A lone phenylalanine sits in a loop of the target, an excisionase-family DNA binding domain-containing protein from Eubacteriales. That loop and the nearby helices form the site for the nanobody variants compared here. All the structures and binding outcomes come from computation rather than measurement.

Target sequence: MDCKEIREMYKLMFAEYPDIVTVKDLQTMLGISRHAAYDLLGEGEISCIRLGNAYKIPKINVINYVLKSPCGQTRVSA

Starting nanobody: EVQLVESGGGVVQPGGSLRLSCAASGFTEPIIYMYWYRQAAGIERELIASISNGGGAGYVDSVKGRFTISRDNSENTMYLQMNSLRAEDTGLYYCTALARKSLGPRSYSFQFYWGQGTLVTVSS

In silico complex, binder last:
Amino acid sequence: MDCKEIREMYKLMFAEYPDIVTVKDLQTMLGISRHAAYDLLGEGEISCIRLGNAYKIPKINVINYVLKSPCGQTRVSA
Amino acid sequence: EVQLVESGGGVVQPGGSLRLSCAASGFTEPIIYMYWYRQAAGIERELIASISNGGGAGYVDSVKGRFTISRDNSENTMYLQMNSLRAEDTGLYYCTALARKSLGPRSYSFQFYWGQGTLVTVSS
Repeated sequence: MDCKEIREMYKLMFAEYPDIVTVKDLQTMLGISRHAAYDLLGEGEISCIRLGNAYKIPKINVINYVLKSPCGQTRVSA
Repeated sequence: EVQLVESGGGVVQPGGSLRLSCAASGFTEPIIYMYWYRQAAGIERELIASISNGGGAGYVDSVKGRFTISRDNSENTMYLQMNSLRAEDTGLYYCTALARKSLGPRSYSFQFYWGQGTLVTVSS
């Protein structure tokens, strides 16, 4: 649950992918449909650069999106 | 209860082989990535191999050509075949998993899980 584990996950996650990934890579990385991938990019949930007809997606932005999930969740007290 | 349980560790001579297993249980959402991590005494944990749900594998340079990761999605089990073992491969080997939960249309949450580790000793 601590930040050390999160930083270790940054080192591990998607190690086989290049620093800049494609939409197809994003689909495989997150296990999502093409439609969902484009929606995440279009809504700005994952920051990217659009150059011509291609998306340039920094892998670190994909990792940040994943790690925003509650891996070290804050709990509301009863 | 979500669990990752490693097995297959042991003592082996240099040049020998071991096959590690990681059984995943209790997951209600798909596991989209699994990883093998290792930690030698007094050293940070290091990534050694990864495998996606689609079977794409990645390796760090120190194990390429010697280790093979594989996954049996029907049994939610990951394997690490370790060949040509060396003394520097000694350490605790951890299984990890990244699971994805759908919160609604195009809304996702991700969670990492860790196993307890299995010990590999390569004695010379």

Each candidate is made from the current lead and compared with it. Its mutations carry forward only if it takes over as lead.

## Candidate 1: Tyr33Arg

Tyr33Arg in CDR1 is predicted to be tolerated, and the starting design remains the lead. Tyrosine rests against the target's Phe14 and Met29, while arginine keeps Phe14 and trades Met29 for a salt bridge to Glu16. The gain and loss may roughly cancel.

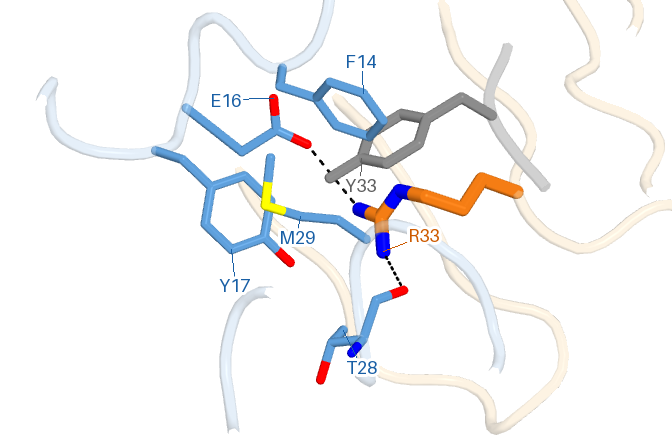
Tyr33Arg, with the old side chain in gray, the new one in orange and target residues including Phe14, Glu16 and Met29 in blue. Only one of the repeated predictions is pictured each time, with dashes for its possible hydrogen bonds; the discussion ignores those that don't recur across predictions.

## Candidate 2: Ile32Tyr and Ser50Phe

With Ile32Tyr in CDR1 and Ser50Phe in CDR2, predicted binding is weaker. The isoleucine lies against target Leu30 and the serine just grazes target Glu16. The mutant cannot be placed reliably, so crowding by either new ring is only a possibility.

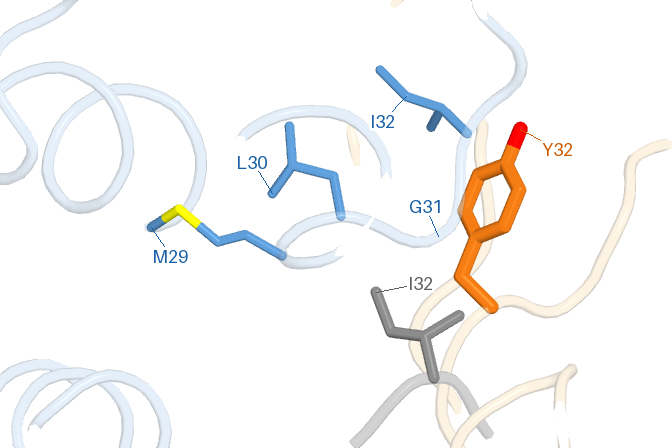
The binder's Ile32Tyr beside target Met29, Leu30 and Gly31.

## Candidate 3: Arg100His

Arg100His in CDR3 ranks about level with the current lead and is not kept. Arginine hydrogen bonds to the target backbone at Leu30 and Gly31, but histidine reaches only Leu30. The binder shifts, its Arg106 losing packing against target Asp39 while its Tyr108 meets target Ala36, perhaps in compensation.

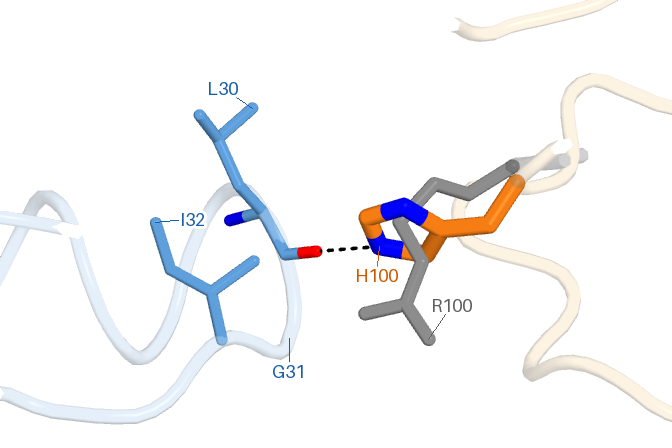
Arg100His with target Leu30, Gly31 and Ile32.

## Candidate 4: Gly58Pro

Gly58Pro in CDR2 leaves predicted affinity essentially unchanged. Glycine has no lasting contact, whereas proline touches target Ala15. That small addition appears to count for little, and the lead stands.

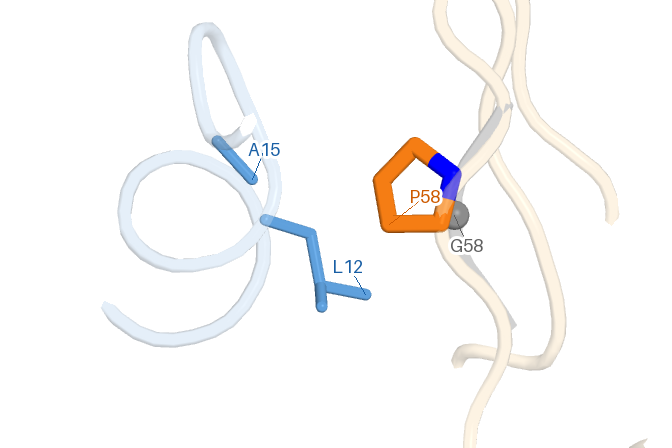
Gly58Pro near target Leu12 and Ala15, with the old binder overlaid on the new pose.

## Candidate 5: Arg106Ser

Arg106Ser in CDR3 ranks higher and gives a new lead. Arginine forms salt bridges with the target's Asp39 and Glu43. Serine instead hydrogen bonds to Asp39 and sits against Ala36, which the binder's Tyr108 now touches too. A short polar side chain may let the loop fit this helix more closely, outweighing salt bridges that water can weaken.

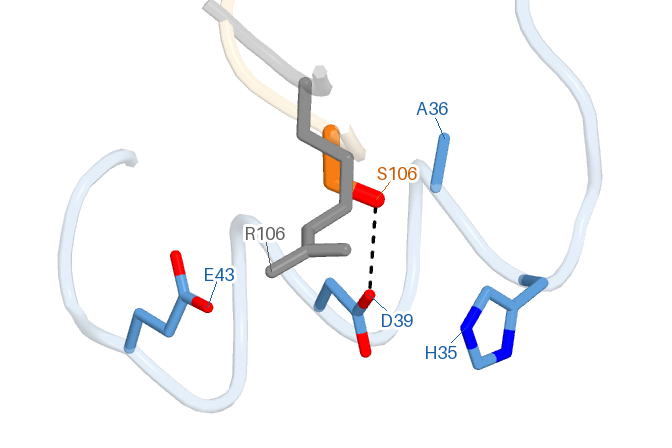
Arg106Ser with target His35, Ala36, Asp39 and Glu43.

## Candidate 6: Phe110Val

With Phe110Val in CDR3, predicted affinity falls sharply. The phenylalanine ring spans a hydrophobic patch made of target Leu30, Tyr65 and Val66. No dependable complex emerges for valine, which is probably too short to cover that surface.

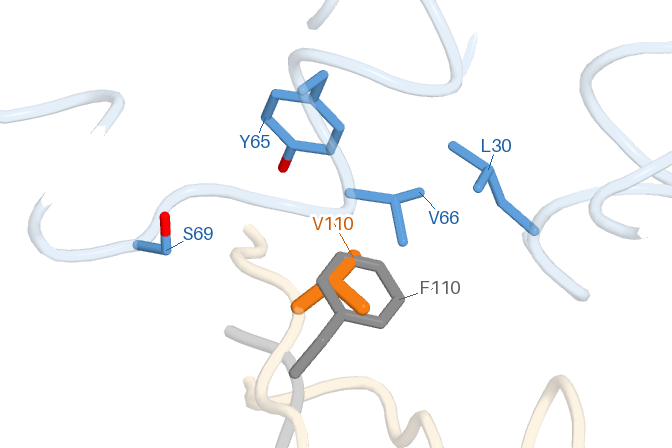
Phe110Val among target Leu30, Tyr65, Val66 and Ser69.

## Candidate 7: Tyr113Asp

The CDR3 mutant Tyr113Asp is predicted to bind worse. Neither residue touches the target consistently, and the binder's framework even gains contacts with target Met1 and Met9. The contacts do not explain the decline.

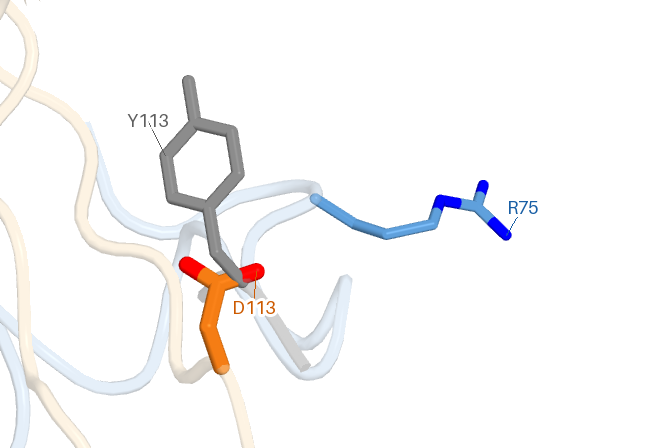
Tyr113Asp shown with target Arg75.

## Candidate 8: Tyr108Phe

Tyr108Phe in CDR3 makes little difference to predicted binding, so tyrosine stays. Both rings lie against the target's Ile32, Ala36 and Leu40. This suggests that the ring does the work on this nonpolar surface and the hydroxyl is dispensable.

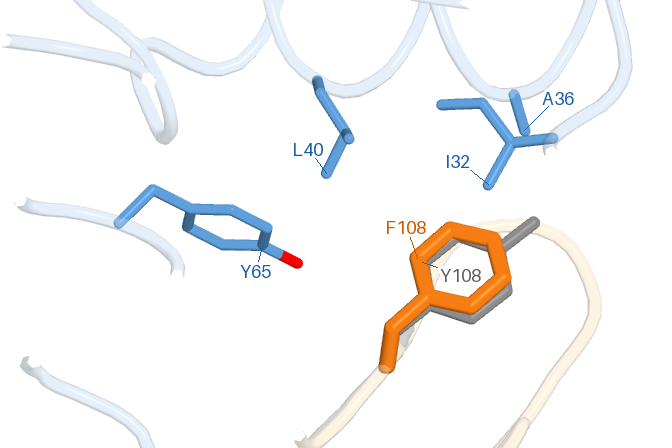
Tyr108Phe with target Ile32, Ala36, Leu40 and Tyr65.

## Candidate 9: Arg100Trp

Arg100Trp in CDR3 is predicted to be damaging. In the current lead, arginine bonds to the target backbone at Leu30 and Gly31 and leans on target Ile32. The tryptophan variant has no trustworthy placement. Since histidine is tolerated in an earlier lead, the trouble may be the larger ring's bulk more than the lost charge.

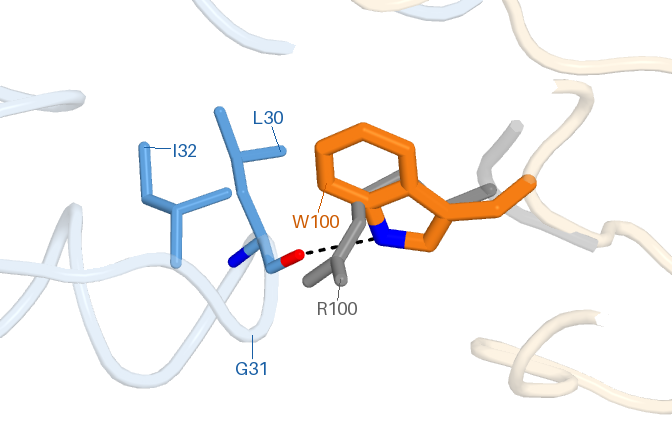
Arg100Trp beside target Leu30, Gly31 and Ile32.

## Candidate 10: Leu98Glu

Leu98Glu in CDR3 ranks far lower. Leucine only brushes target Met13 and Val66, yet with glutamate the binding geometry becomes uncertain. A likely reason is the cost of burying a charge among hydrophobic side chains, which applies even where direct contact is light.

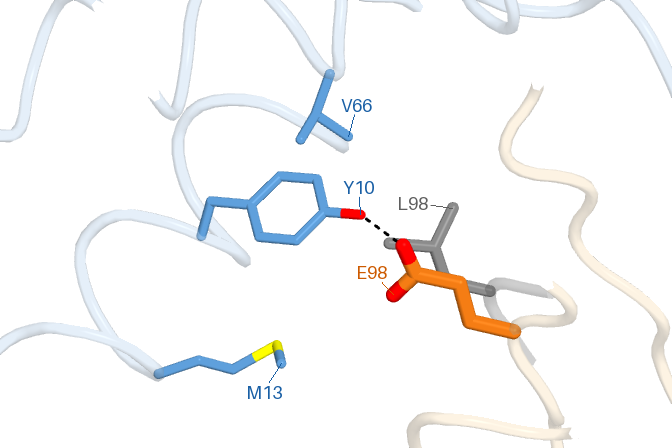
Leu98Glu near target Tyr10, Met13 and Val66.

## Candidate 11: Asn53Leu and Ser109Asp

When Asn53Leu in CDR2 joins Ser109Asp in CDR3, predicted affinity rises, and both enter the lead. Leucine lightly touches target Thr28 and Gly31, where asparagine has no stable contact. Position 109 has no regular partner before or after.

Elsewhere, the binder's Ile32 reaches target Val66, its Glu44 pairs with target Lys4, and its Gly56 backbone bonds to target Glu16. These scattered gains may explain the result, but neither mutation can be credited alone.

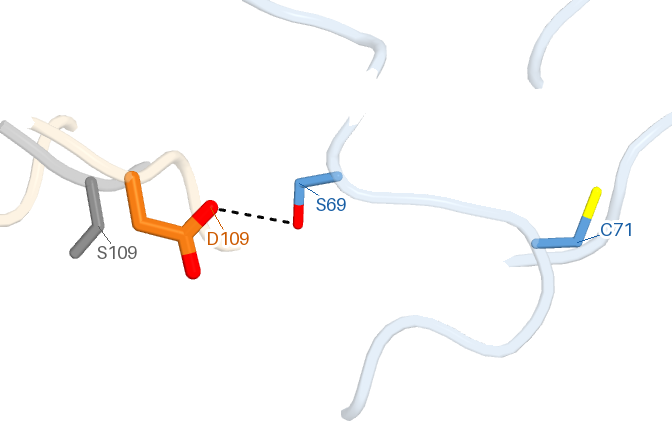
Ser109Asp with target Ser69 and Cys71.

## Candidate 12: Ser52Asn and Ser106Arg

Combining Ser52Asn in CDR2 with Ser106Arg in CDR3 weakens predicted binding. Asparagine keeps serine's hydrogen bond to target Glu16 but loses its contact with Phe14. Arginine regains a salt bridge to target Asp39 and gives up Ala36. Candidate 5 makes arginine a suspect, though asparagine may contribute.

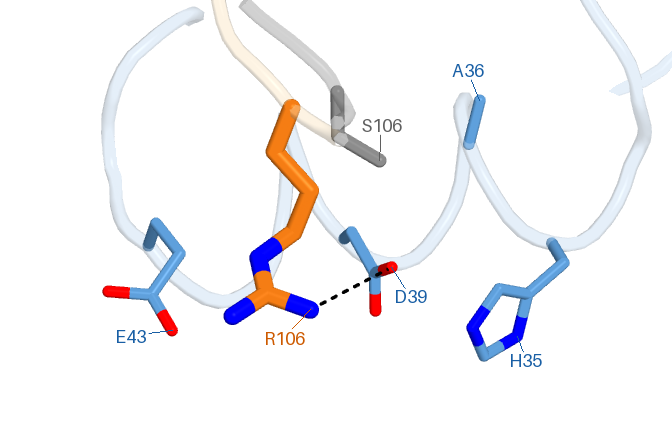
Ser106Arg beside target Ala36, Asp39 and Glu43.

## Candidate 13: Tyr33Gly

Tyr33Gly in CDR1 is predicted to be strongly advantageous, and this candidate becomes the current lead. Tyrosine contacts target Met13 and Phe14 and bonds to the Phe14 backbone, while glycine keeps none of this.

The gains lie elsewhere: the binder's Leu47 backbone bonds to target Glu8, its Ser50 bonds to the backbone of target Leu12, and its Leu98 settles against target Val66. Removing bulk may let the surrounding surface seat better, which would also fit the lack of benefit from arginine, another large residue.

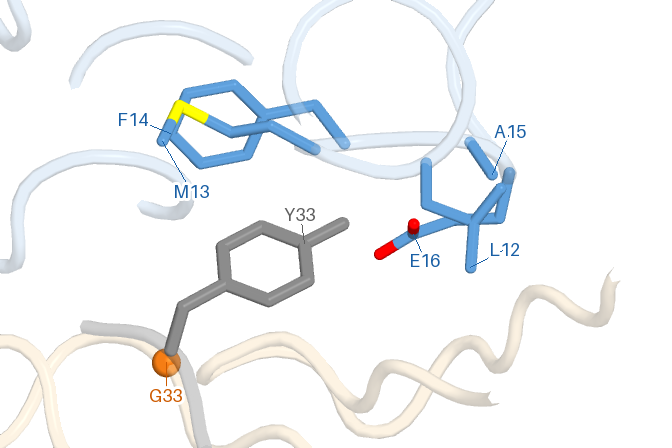
Tyr33Gly alongside the target stretch from Leu12 to Glu16.

## Candidate 14: Gly54His and Arg100Ser

The pairing of Gly54His in CDR2 and Arg100Ser in CDR3 is predicted to bind much worse. Histidine presses on target Thr28, which glycine only skims. Serine retains the bond to the target's Leu30 backbone but loses Gly31 and Ile32. The binder moves, and its Leu47 parts from target Glu8. Either mutation, or both, could be responsible.

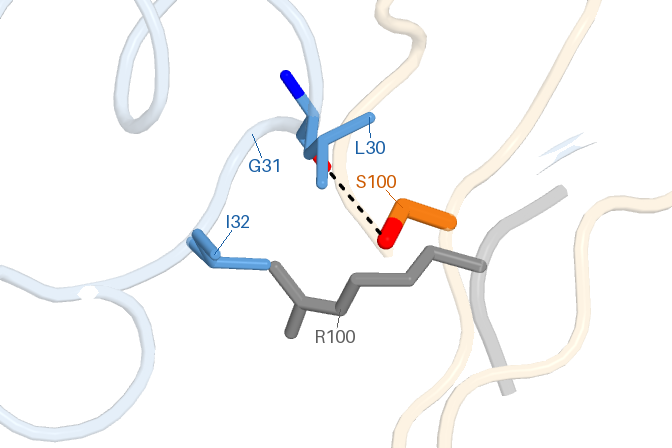
Arg100Ser with target Leu30, Gly31 and Ile32.

## Candidate 15: Ser52His

Ser52His in CDR2 causes a steep fall in predicted affinity. Serine's hydrogen bond to target Glu16 gives way to histidine contacts with Met13, Phe14, Tyr17, Thr28 and Met29. The binder shifts, however, breaking its bonds from Leu47 to target Glu8 and from Ser50 to target Leu12. The ring seems to gain local contacts at the expense of the overall fit.

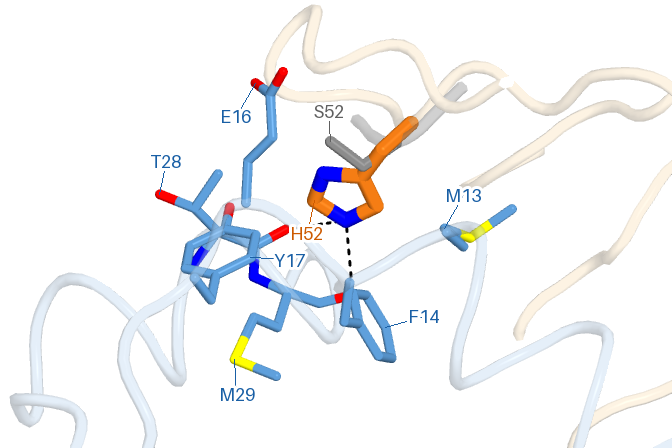
Ser52His among target Phe14, Glu16, Tyr17, Thr28 and Met29.

## Candidate 16: Gly58Tyr and Phe112Arg

Together, Gly58Tyr in CDR2 and Phe112Arg in CDR3 rank lower. Tyrosine firms up glycine's faint contact with target Ala15. Phenylalanine nestles among target Met1, Met9 and Leu67, of which arginine keeps only Met1. Lost hydrophobic packing is a plausible cause, although neither mutation is tested separately.

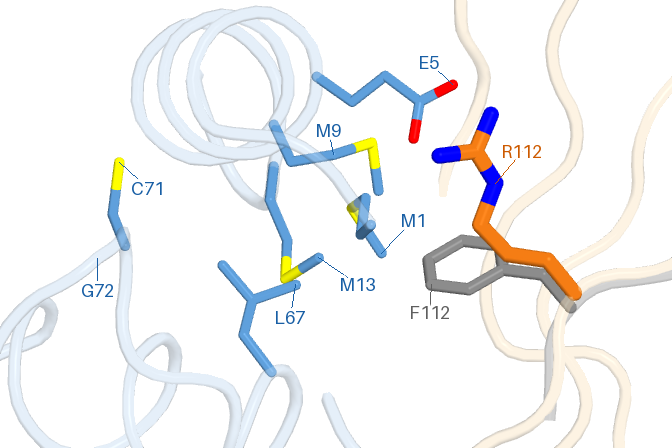
Phe112Arg with target residues including Met1, Met9 and Leu67.

## Candidate 17: Ser106Arg

With Ser106Arg alone in CDR3, predicted binding is far weaker. Salt bridges to target Asp39 and Glu43 return, but the Ala36 contact disappears. The binder's Leu47 and Leu98 also lose hold of target Glu8 and Val66, respectively. As in candidate 5, a close fit here appears to matter more than charge pairing.

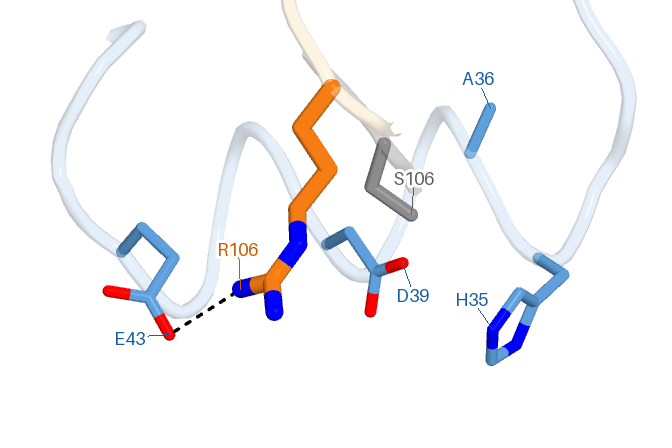
Ser106Arg with target His35, Ala36, Asp39 and Glu43.

## Candidate 18: Ile32Asn

Ile32Asn in the binder's CDR1 is predicted to be severely damaging. Isoleucine's packing against target Leu30 is replaced by a hydrogen bond to that residue's backbone. The binder repositions and loses its bonds to target Glu8 and Glu16, suggesting that the hydrophobic contact helps hold the wider interface in register.

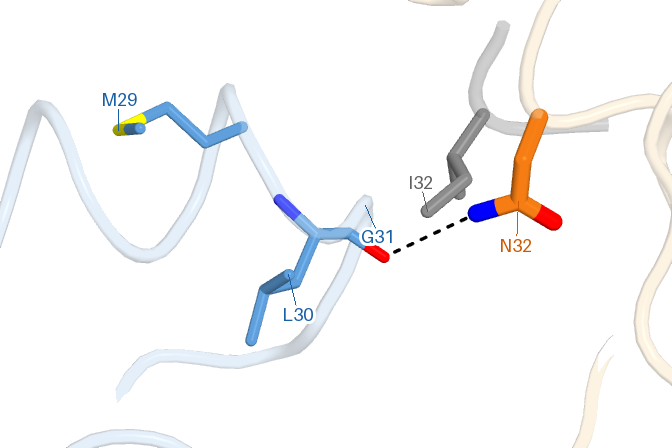
The binder's Ile32Asn near target Met29, Leu30 and Gly31.

## Candidate 19: Ile32Gly and Gly54Arg

A candidate carrying Ile32Gly in CDR1 and Gly54Arg in CDR2 ranks far below the current lead. One mutation removes the side chain that meets target Leu30, and the other adds a long, charged one where glycine grazes target Tyr17 and Thr28. Without a reliable model of the complex, their roles remain unclear.

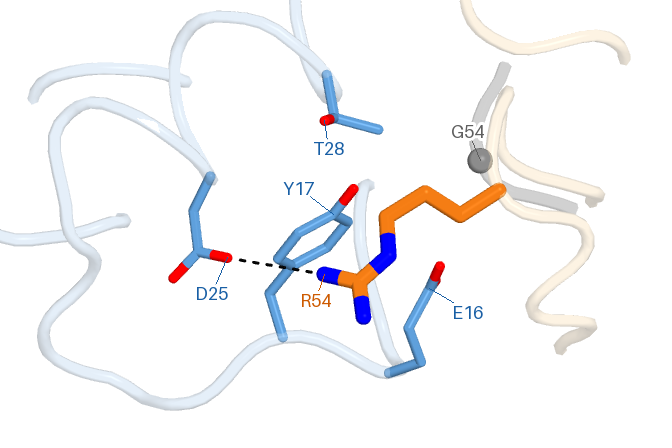
Gly54Arg with target Glu16, Tyr17, Asp25 and Thr28.

## What the target wants

The best design overall is candidate 13, which carries Tyr33Gly, Asn53Leu, Arg106Ser and Ser109Asp. It ranks far above the start, and its interface is predicted with confidence.

Final nanobody: EVQLVESGGGVVQPGGSLRLSCAASGFTEPIIGMYWYRQAAGIERELIASISLGGGAGYVDSVKGRFTISRDNSENTMYLQMNSLRAEDTGLYYCTALARKSLGPSSYDFQFYWGQGTLVTVSS

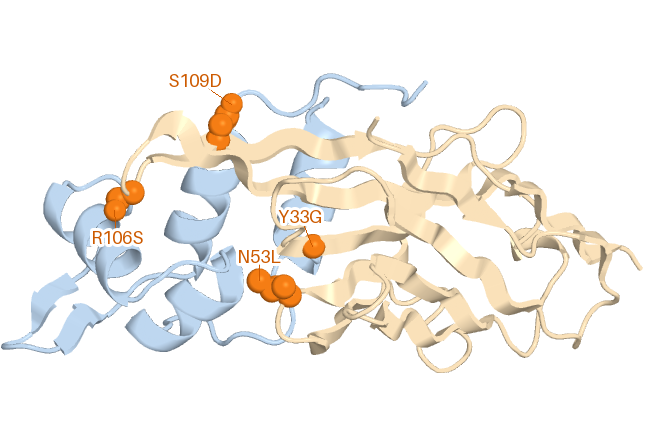
The whole final complex, with the target in pale blue, the binder in pale orange and side chains that differ from the start as orange spheres.

The predictions favor a binder that covers the target's hydrophobic surface. The binder's Ile32 and Leu98 supply aliphatic contacts to target Leu30 and Val66, respectively, and its Phe110 spans both along with Tyr65. Either tyrosine or phenylalanine at binder position 108 suits target Ile32, Ala36 and Leu40. The binder's Phe112 covers target Met1, Met9 and Leu67, though the evidence for its importance comes from a double mutant.

Around that core, they favor small residues and well-placed hydrogen bonds: glycine at binder position 33, serine at 52 facing target Glu16, and serine at 106 facing target Asp39. The binder's Leu47 and Ser50 engage the helix bearing Glu8 and Leu12, while its Arg100 bonds to the target backbone, a role histidine can partly fill.

The changes to avoid, by these predictions, are a polar residue at binder position 32, a negative charge at 98 or 113, a shorter side chain at 110, tryptophan at 100 and bulk at 33, 52 or 106. An extra salt bridge or a richer set of local contacts is a poor trade if it unseats the rest of the binder.